The binder, a nanobody, covers a patch of a Halobacteriaceae SagB/ThcOx family dehydrogenase where helical residues meet a strand and neighboring loops, including the tail of the chain shown. The surface mixes nonpolar side chains with acidic and basic ones. All structures here are predicted, and every verdict on binding is computed from them rather than measured.

Target sequence: MELGDVSQLLWAAQGETDADGHRAAPSAGATYPLEVFCLVARDGVPELDAGIYRYRPASHSLVQVGSEPVQTELRAASYDQAWVEEAPVALLIAGVEERTAREYGARAGELYVPMEAGHVGENIHLQVESLGLATVSVGGFEDTAVADVMGFEDERPLAIYPIGQRAD

Starting nanobody: DVQLQESGGGLVQAGGSLRLSCAASGSIRRFLEMGWWRQAPGKEREFVARISIFGVKELADSVKGRFTISIDSAENTLALQMNRLKPEDTAVYYCFAENYNQYWGQGTQVTVSS

Computed backbone of the complex, before any changes:
């Protein structure tokens, strides 16, 4: 998968869309509780080493936070869904509910964070379609197992989007 | 509801070739995986080949080098090209597809005579 495609997908997910720092996906009260991770399989993107990357919306950049590809472990944590392992790239959406809950209370954190993940997921699907790629929304996984694979302390995994070229 | 229909089965002499096709109601691009399984009389259904949404192919060891799985985009079908057929390839071949649910065709008979 090309780095240009990864760049477009990350922009669709959380890219800043104007000079005021607004993002493609809405966030309640601009609390932005979501983190987007780019998971690169071995040889998945020629310009990137395999591993775990965190997306930085403000600079439109990736920061490597893990050097080992995790696709095999994520497949195991996702009830053996083969496409989780087979895709060259996956986007993982995680939430930090406290960012919204601190501003608007616990109920708002619990309610708005999953809603925002849904908006990000819709933007990912739209961009995948426009690039001629394929994806699937993976919400069937063991939360604790995924968090352990990712090394999460405060983040909660919300969805996984395996992405790649469609078979023929 | 999803319907899968196999075609291309028949009788062939050992060493011959057959091409199976599987048509689905609607676009086959909606599936995360498609494949072929087979069942000989008195035996359990066994895996033959699969292809995923991302083009990853897997074939059973018994058919590697002889069978090829592919998607025919122009015909909206899954295909199984079977070369150098052997009598032990005799079975009913079932098309399989998955999109959160699993779907099976009714099967097509392949008979390989010596």
């Amino acid at each position: 998968m090309e780095l240009g495609d990864v760049s477009q997908l990350l922009w669709a997910a959380q890219g800043e869309t104007d000079a005021d720092g607004h993002r493609a996906a809405p966030s309640a009260g601009a609390t932005y509780p979501l983190e987007v991770f780019c998971l690169v399989a071995r040889d998945g993107v020629p310009e990137l080493d395999a591993g775990i990357y965190r997306y930085r919306p403000a600079s439109h950049s990736l920061v490597q936070v893990g050097s080992e590809p995790v696709q095999t472990e994520l497949r195991a944590a996702s009830y053996d869904q083969a496409w989780v392992e087979e895709a060259p790239v996956a986007l993982l959406i995680a939430g930090v509910e406290e960012r919204t809950a601190r501003e608007y209370g616990a109920r708002a954190g619990e309610l708005y964070v999953p809603m925002e993940a849904g908006h990000v997921g819709e933007n990912i699907h739209l961009q995948v379609e426009s690039l001629g790629l394929a994806t699937v929304s993976v919400g069937g996984f063991e939360d604790t197992a995924v968090a352990d694979v990712m090394g999460f302390e405060d983040e909660r995994p919300l969805a996984i989007y395996p992405i790649g070229q469609r078979a023929d | 509801d999803v319907q899968l229909q196999e075609s291309g089965g028949g009788l062939v002499q050992a060493g011959g070739s057959l091409r199976l096709s599987c048509a689905a109601s609607g676009s086959i691009r909606r599936f995360l995986e498609m494949g072929w399984w087979r069942q000989a009389p008195g035996k359990e259904r066994e895996f033959v080949a699969r292809i995923s949404i991302f083009g990853v192919k897997e074939l059973a060891d018994s058919v590697k080098g002889r069978f090829t799985i592919s998607i025919d985009s122009a015909e909206n079908t899954l295909a199984l090209q079977m070369n150098r057929l052997k009598p032990e390839d005799t079975a009913v071949y079932y098309c399989f597809a998955e999109n959160y649910n699993q779907y099976w065709g009714q099967g097509t008979q392949v008979t390989v005579s010596s």

Numbering runs sequentially along each chain, without an antibody scheme. All edits are in the binder.

## Mutant 1: Ser52Asp + Ile53Met

In CDR2, Ser52 hydrogen bonds to target Glu86, while Ile53 rests on target Ala134 and forms a backbone hydrogen bond with Ala167. The mutant ranks far worse than the starting design, with no reliable binding pose. Aspartate may be repelled by Glu86, though the methionine could also contribute.

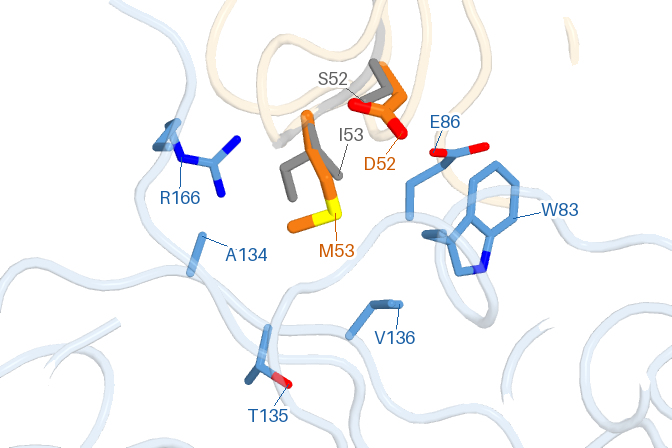
Ser52Asp + Ile53Met near target Glu86 and Ala134, with old side chains gray, new ones orange and target residues blue. In every panel, a dashed line is a polar contact in that particular model; the description keeps to bonds found in a majority of the models.

## Mutant 2: Arg29Gln + Leu32Val

Arg29 in CDR1 lies against target Arg166, hydrogen bonding through its backbone but bringing like charges together. Leu32 touches target Trp83 and Val136. The pair is predicted to boost binding and is carried forward. Gln29 keeps the contacts without the charge, Val32 retains both partners, and binder Glu33 now reaches Trp83. Less repulsion or a better nonpolar fit could be responsible.

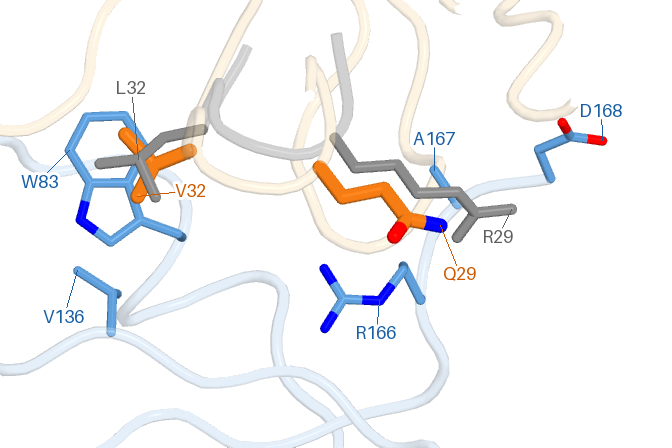
Arg29Gln + Leu32Val beside target Arg166, Trp83 and Val136.

## Mutant 3: Ile53Ser + Gly55Arg + Tyr100Ile

Ile53 sits on target Ala134, whereas Gly55 and CDR3's Tyr100 only graze target Ala167 and Ser137, respectively. This combination is computed to be strongly unfavorable, and the model cannot place the binder with confidence. Serine offers little nonpolar surface, and arginine may crowd the loop.

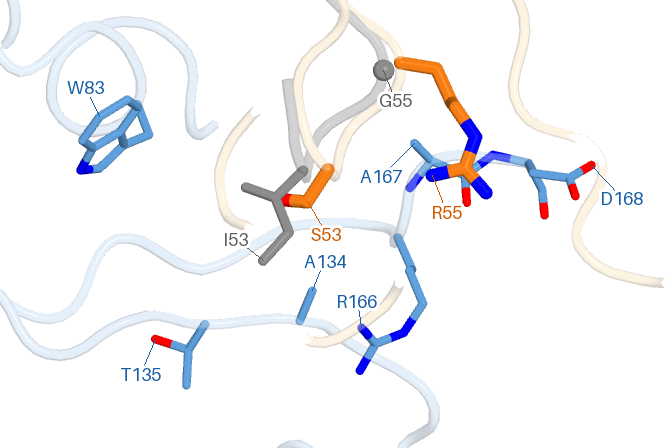
Ile53Ser + Gly55Arg overlaid on the earlier pose, near target Ala134 and Ala167.

## Mutant 4: Ser52Arg + Lys57Thr

Ser52 hydrogen bonds to target Glu86; Lys57 has no lasting contact. The mutant ranks better and becomes the best design so far. Arg52 forms a salt bridge with Glu86 and touches target Ala82, despite the like charge of target Arg75 nearby. Thr57 stays clear, and binder Ile51 gains contact with Ala167. Binder Arg50 and Phe54 lose Glu86, and Glu33 leaves Trp83. The new salt bridge is a plausible cause, although the edits are not separated.

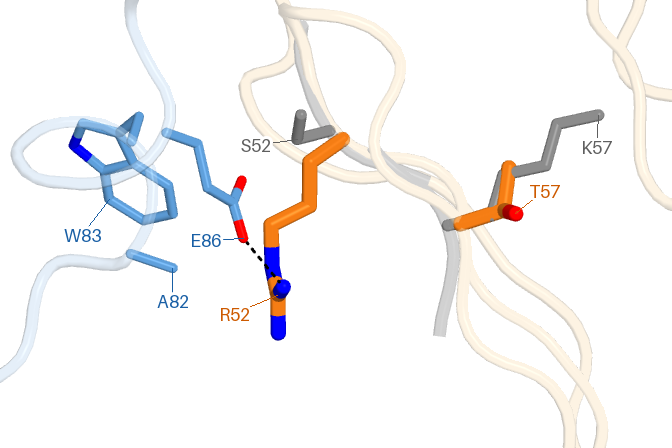
Ser52Arg + Lys57Thr, with target Ala82, Trp83 and Glu86.

## Mutant 5: Gln29Arg + Tyr100Ser

Gln29 lies against target Arg166, and Tyr100 brushes target Ser137. Predicted binding is essentially unchanged, so neither edit is kept. Arg29 preserves the packing and backbone hydrogen bond, while Ser100 makes no steady contact. This weakens the idea that removing the charge alone explains mutant 2.

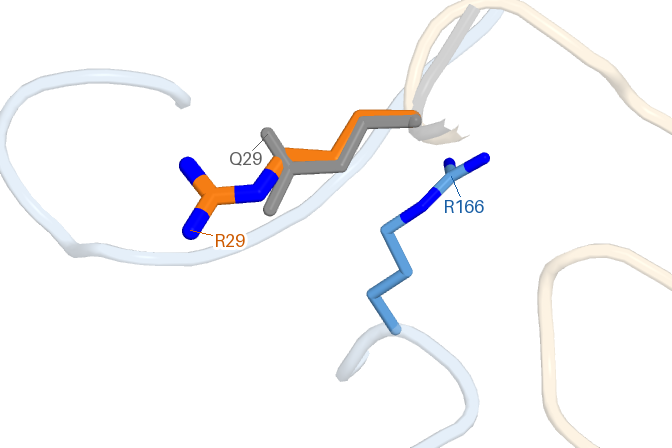
Gln29Arg beside target Arg166.

## Mutant 6: Ile53Trp + Gly55Pro

Ile53 contacts target Ala134 and Ala167, and Gly55 skims the latter. By the model, this mutant is much less likely to bind, and no dependable pose emerges. Tryptophan may be too bulky, or proline may block a backbone shape that glycine allows.

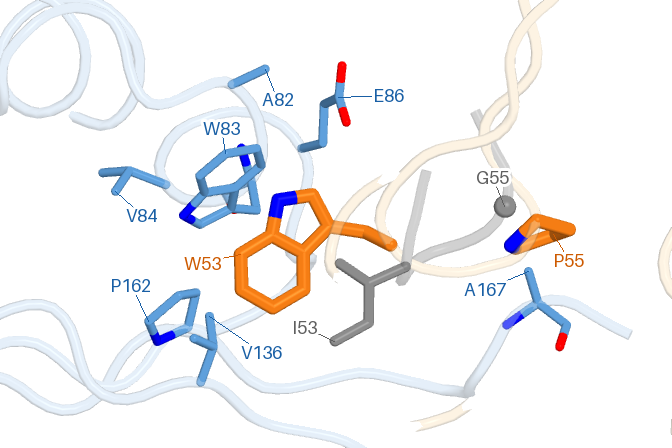
Ile53Trp + Gly55Pro superimposed on the earlier pose, with target Trp83, Val136 and Ala167.

## Mutant 7: Gln29Arg + Arg52Asn + Ile53Met

Gln29 meets target Arg166, Arg52 pairs with Glu86, and Ile53 touches Ala134. Together the edits are predicted to diminish binding. Arg29 gains a salt bridge to target Asp168 but sits near Arg166's charge. Met53 extends to Thr135 and Val136, and Asn52 holds Glu86 by only a hydrogen bond.

Binder Arg50 and Glu33 regain their earlier contacts, while Ile51 loses Ala167 and Phe54 loses Trp83. This largely undoes the rearrangement in mutant 4, suggesting that losing Arg52 matters.

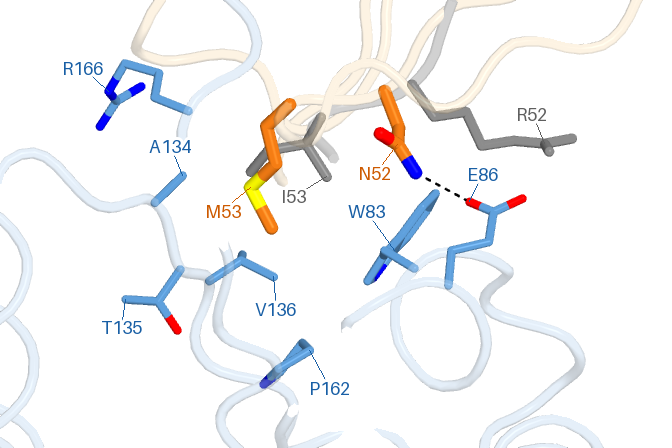
Arg52Asn + Ile53Met near target Glu86, Ala134, Thr135 and Val136.

## Mutant 8: Gln29Tyr + Phe54Tyr + Val56Lys

Gln29 touches target Arg166, and Val56 touches Glu86. Phe54 nestles among target Trp83, Ala87, Ala134, Pro162, Ile163 and Gly164. The result ranks far worse. Yet the side chains still meet these partners, and new hydrogen bonds reach the target backbone: Tyr29 to Ala167, and Tyr54 to Ala134 and Pro162. The contacts do not explain the drop, though burying a hydroxyl in a nonpolar pocket may be costly.

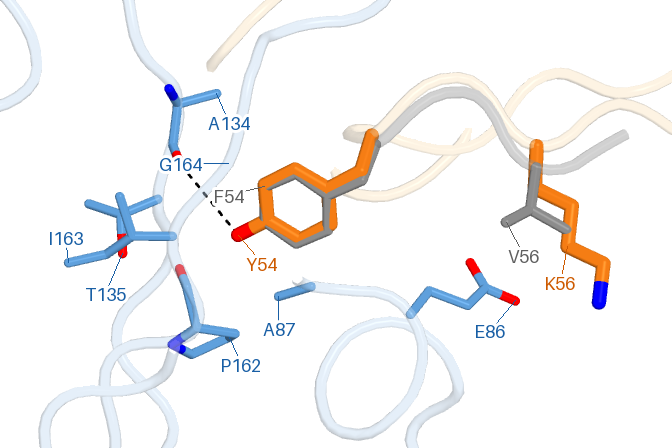
Phe54Tyr + Val56Lys among target Glu86, Ala87, Ala134 and Pro162.

## Mutant 9: Ile51Asp + Ile53Arg + Gly55Glu

Ile51 and Ile53 lean on target Ala167 and Ala134, respectively, with Gly55 at the edge of Ala167. The model finds these edits highly unfavorable and settles on no clear pose. Charged side chains probably suit these small nonpolar partners poorly.

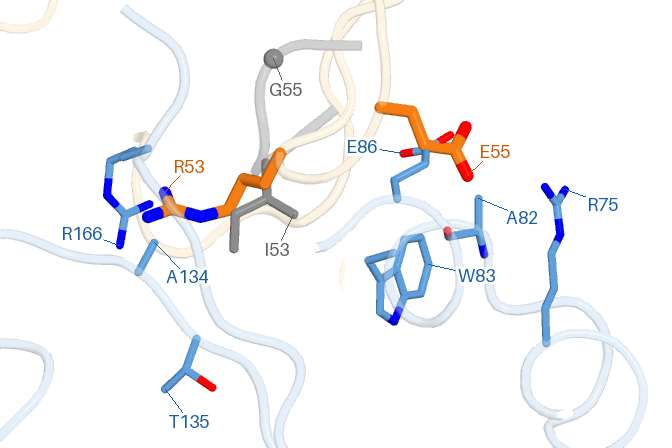
Ile53Arg + Gly55Glu laid over the earlier pose, near target Ala134, Thr135 and Arg166.

## Mutant 10: Arg52Pro + Gly55Ile

Arg52 bridges to target Glu86, and Gly55 lightly contacts Ala167. A large loss of binding is predicted, with the pose left uncertain. Proline cannot form the salt bridge, and both replacements could distort CDR2.

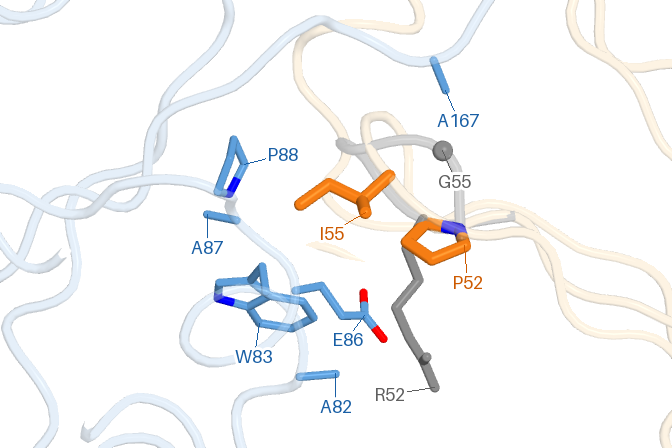
Arg52Pro + Gly55Ile mapped onto the earlier pose, with target Glu86 and Ala167.

## Mutant 11: Arg30Ser + Phe31Leu + Arg50Tyr

Arg30 grazes target Arg166, while Phe31 and Arg50 have no stable target contact at this stage. The mutant is more likely to bind, by the model, and replaces the best design so far. Ser30 just reaches Val136, Leu31 brushes Arg166, and Tyr50 stays off the target.

Binder Ile53 takes over from Gln29 in packing against Arg166, and framework Ile71 gains Ala167 and Asp168. The benefit seems indirect, perhaps from a reseated binder or less positive charge, and no single edit can be credited.

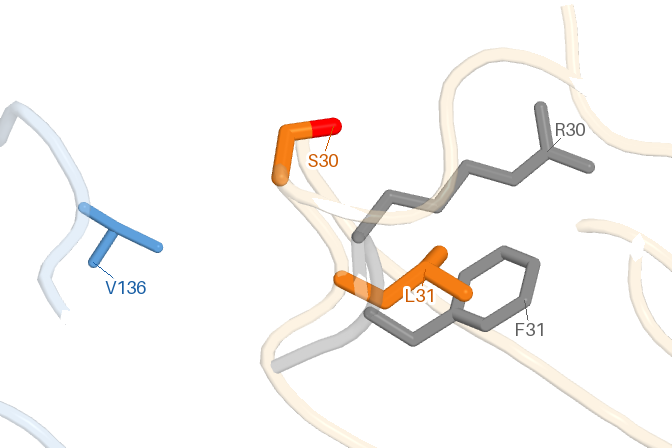
Arg30Ser + Phe31Leu near target Val136.

## Mutant 12: Leu31Ile + Tyr100Leu

Leu31 is at the fringe of target Arg166, and Tyr100 is now off the interface. The ranking hardly moves, and the edits are not retained. Ile31 and Leu100 behave like their predecessors, although binder Phe54 regains Glu86. Both positions appear peripheral.

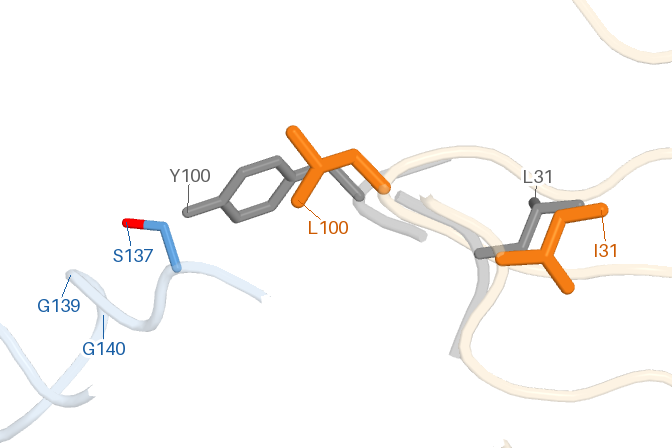
Leu31Ile + Tyr100Leu, with target Ser137, Gly139 and Gly140.

## Mutant 13: Val32Ala + Gly55Leu

Val32 rests on target Trp83 and Val136; Gly55 skirts Ala167. These edits are predicted to diminish binding sharply. Ala32 keeps both partners, and Leu55 presses against Arg166 and Ala167. Other contacts appear, but binder Ile71 loses Ala167 and framework Ser73 loses its hydrogen bond to Asp168. Leucine may push the target's tail away from the framework, while alanine may fill its site less well.

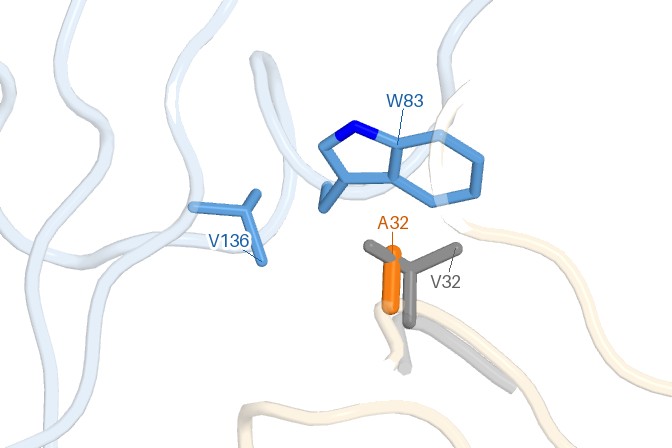
Val32Ala against target Trp83 and Val136.

## Mutant 14: Arg52Ile + Gly55Pro

Arg52 contacts target Ala82 and Glu86, and Gly55 borders Ala167. This pair ranks much worse and yields no trustworthy pose. Isoleucine offers Glu86 no polar partner, and proline may again strain the loop.

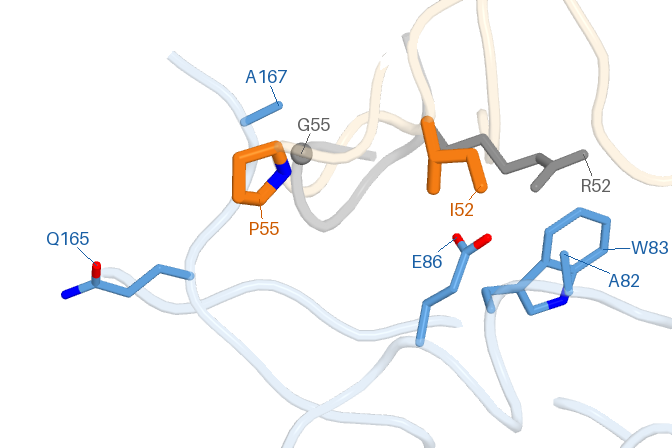
Arg52Ile + Gly55Pro placed on the earlier pose, near target Ala82, Glu86 and Ala167.

## Mutant 15: Ile28Val + Gln29Arg + Ile53Leu

All three original residues meet target Arg166: Ile28 faintly, Gln29 through hydrogen bonds, and Ile53 by packing, alongside its Ala134 contact. The computed effect is neutral, so the best design so far stands. Val28 loses contact, and Arg29 bridges to target Glu129 while remaining near Arg166's charge. Leu53 trades Ala134 for Val136 and keeps the backbone bond to Ala167. Binder Ser73 shifts from Asp168 to Arg166. Gains and losses may cancel.

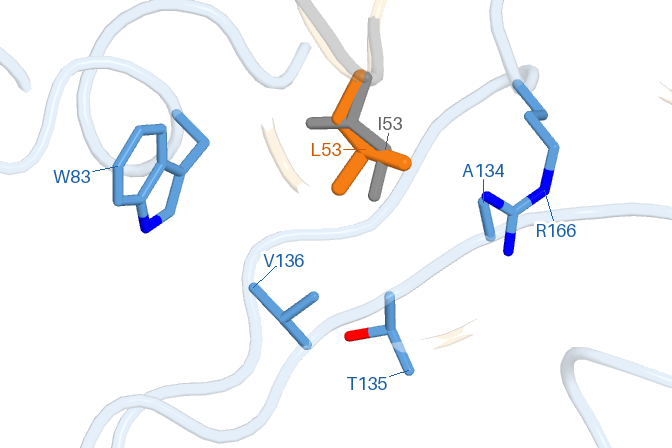
Ile53Leu among target Ala134, Val136 and Arg166.

## Mutant 16: Val32Met + Phe54Leu + Val56Ile

Val32 touches target Trp83 and Val136, Phe54 fills the pocket between Trp83 and Pro162, and Val56 lies on Glu86. The set is computed to be very unfavorable, leaving the binding pose unresolved. Leucine may underfill the pocket, or the larger residues at 32 and 56 may crowd the interface.

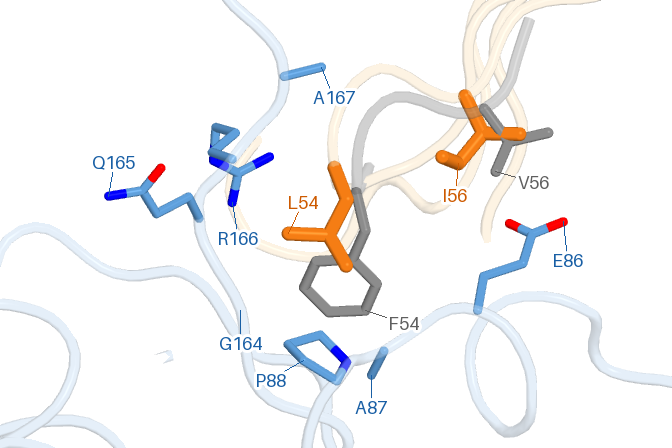
Phe54Leu + Val56Ile overlaid on the earlier pose, with target Glu86, Ala87 and Gly164.

## What this target wants

The best design overall is mutant 11, carrying Arg29Gln + Arg30Ser + Phe31Leu + Leu32Val + Arg50Tyr + Ser52Arg + Lys57Thr. It ranks far better than the start and has a confidently predicted interface.

Its sequence: DVQLQESGGGLVQAGGSLRLSCAASGSIQSLVEMGWWRQAPGKEREFVAYIRIFGVTELADSVKGRFTISIDSAENTLALQMNRLKPEDTAVYYCFAENYNQYWGQGTQVTVSS

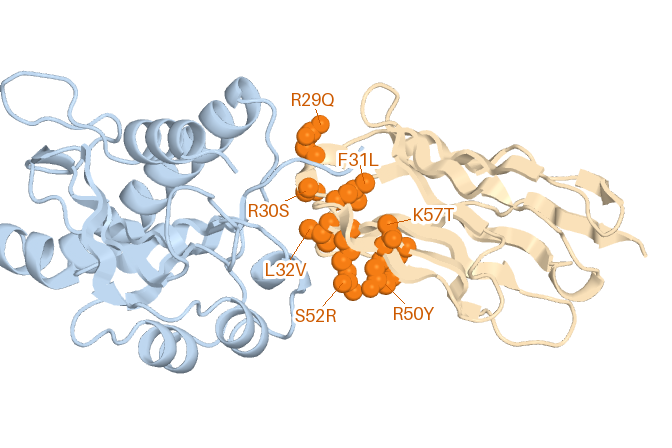
The final complex, with the target pale blue, the binder pale orange and side chains that differ from the start as orange spheres.

The predictions favor an interface centered on the binder's CDR2: phenylalanine at 54 in the nonpolar pocket, arginine at 52 facing target Glu86, and isoleucine or perhaps leucine at 53, whose backbone bonds to target Ala167. Nonpolar Ile51 and Val56 flank these. In CDR1, Val32 covers target Trp83 and Val136, and Gln29 hydrogen bonds to Arg166, although arginine can be tolerated there. Framework Ile71 and Ser73 hold the target's tail at Ala167 and Asp168.

The predictions argue against replacing Gly55 or Phe54, and against acidic or nonpolar residues at 52. Every such mutant ranks far worse, though each also carries other edits.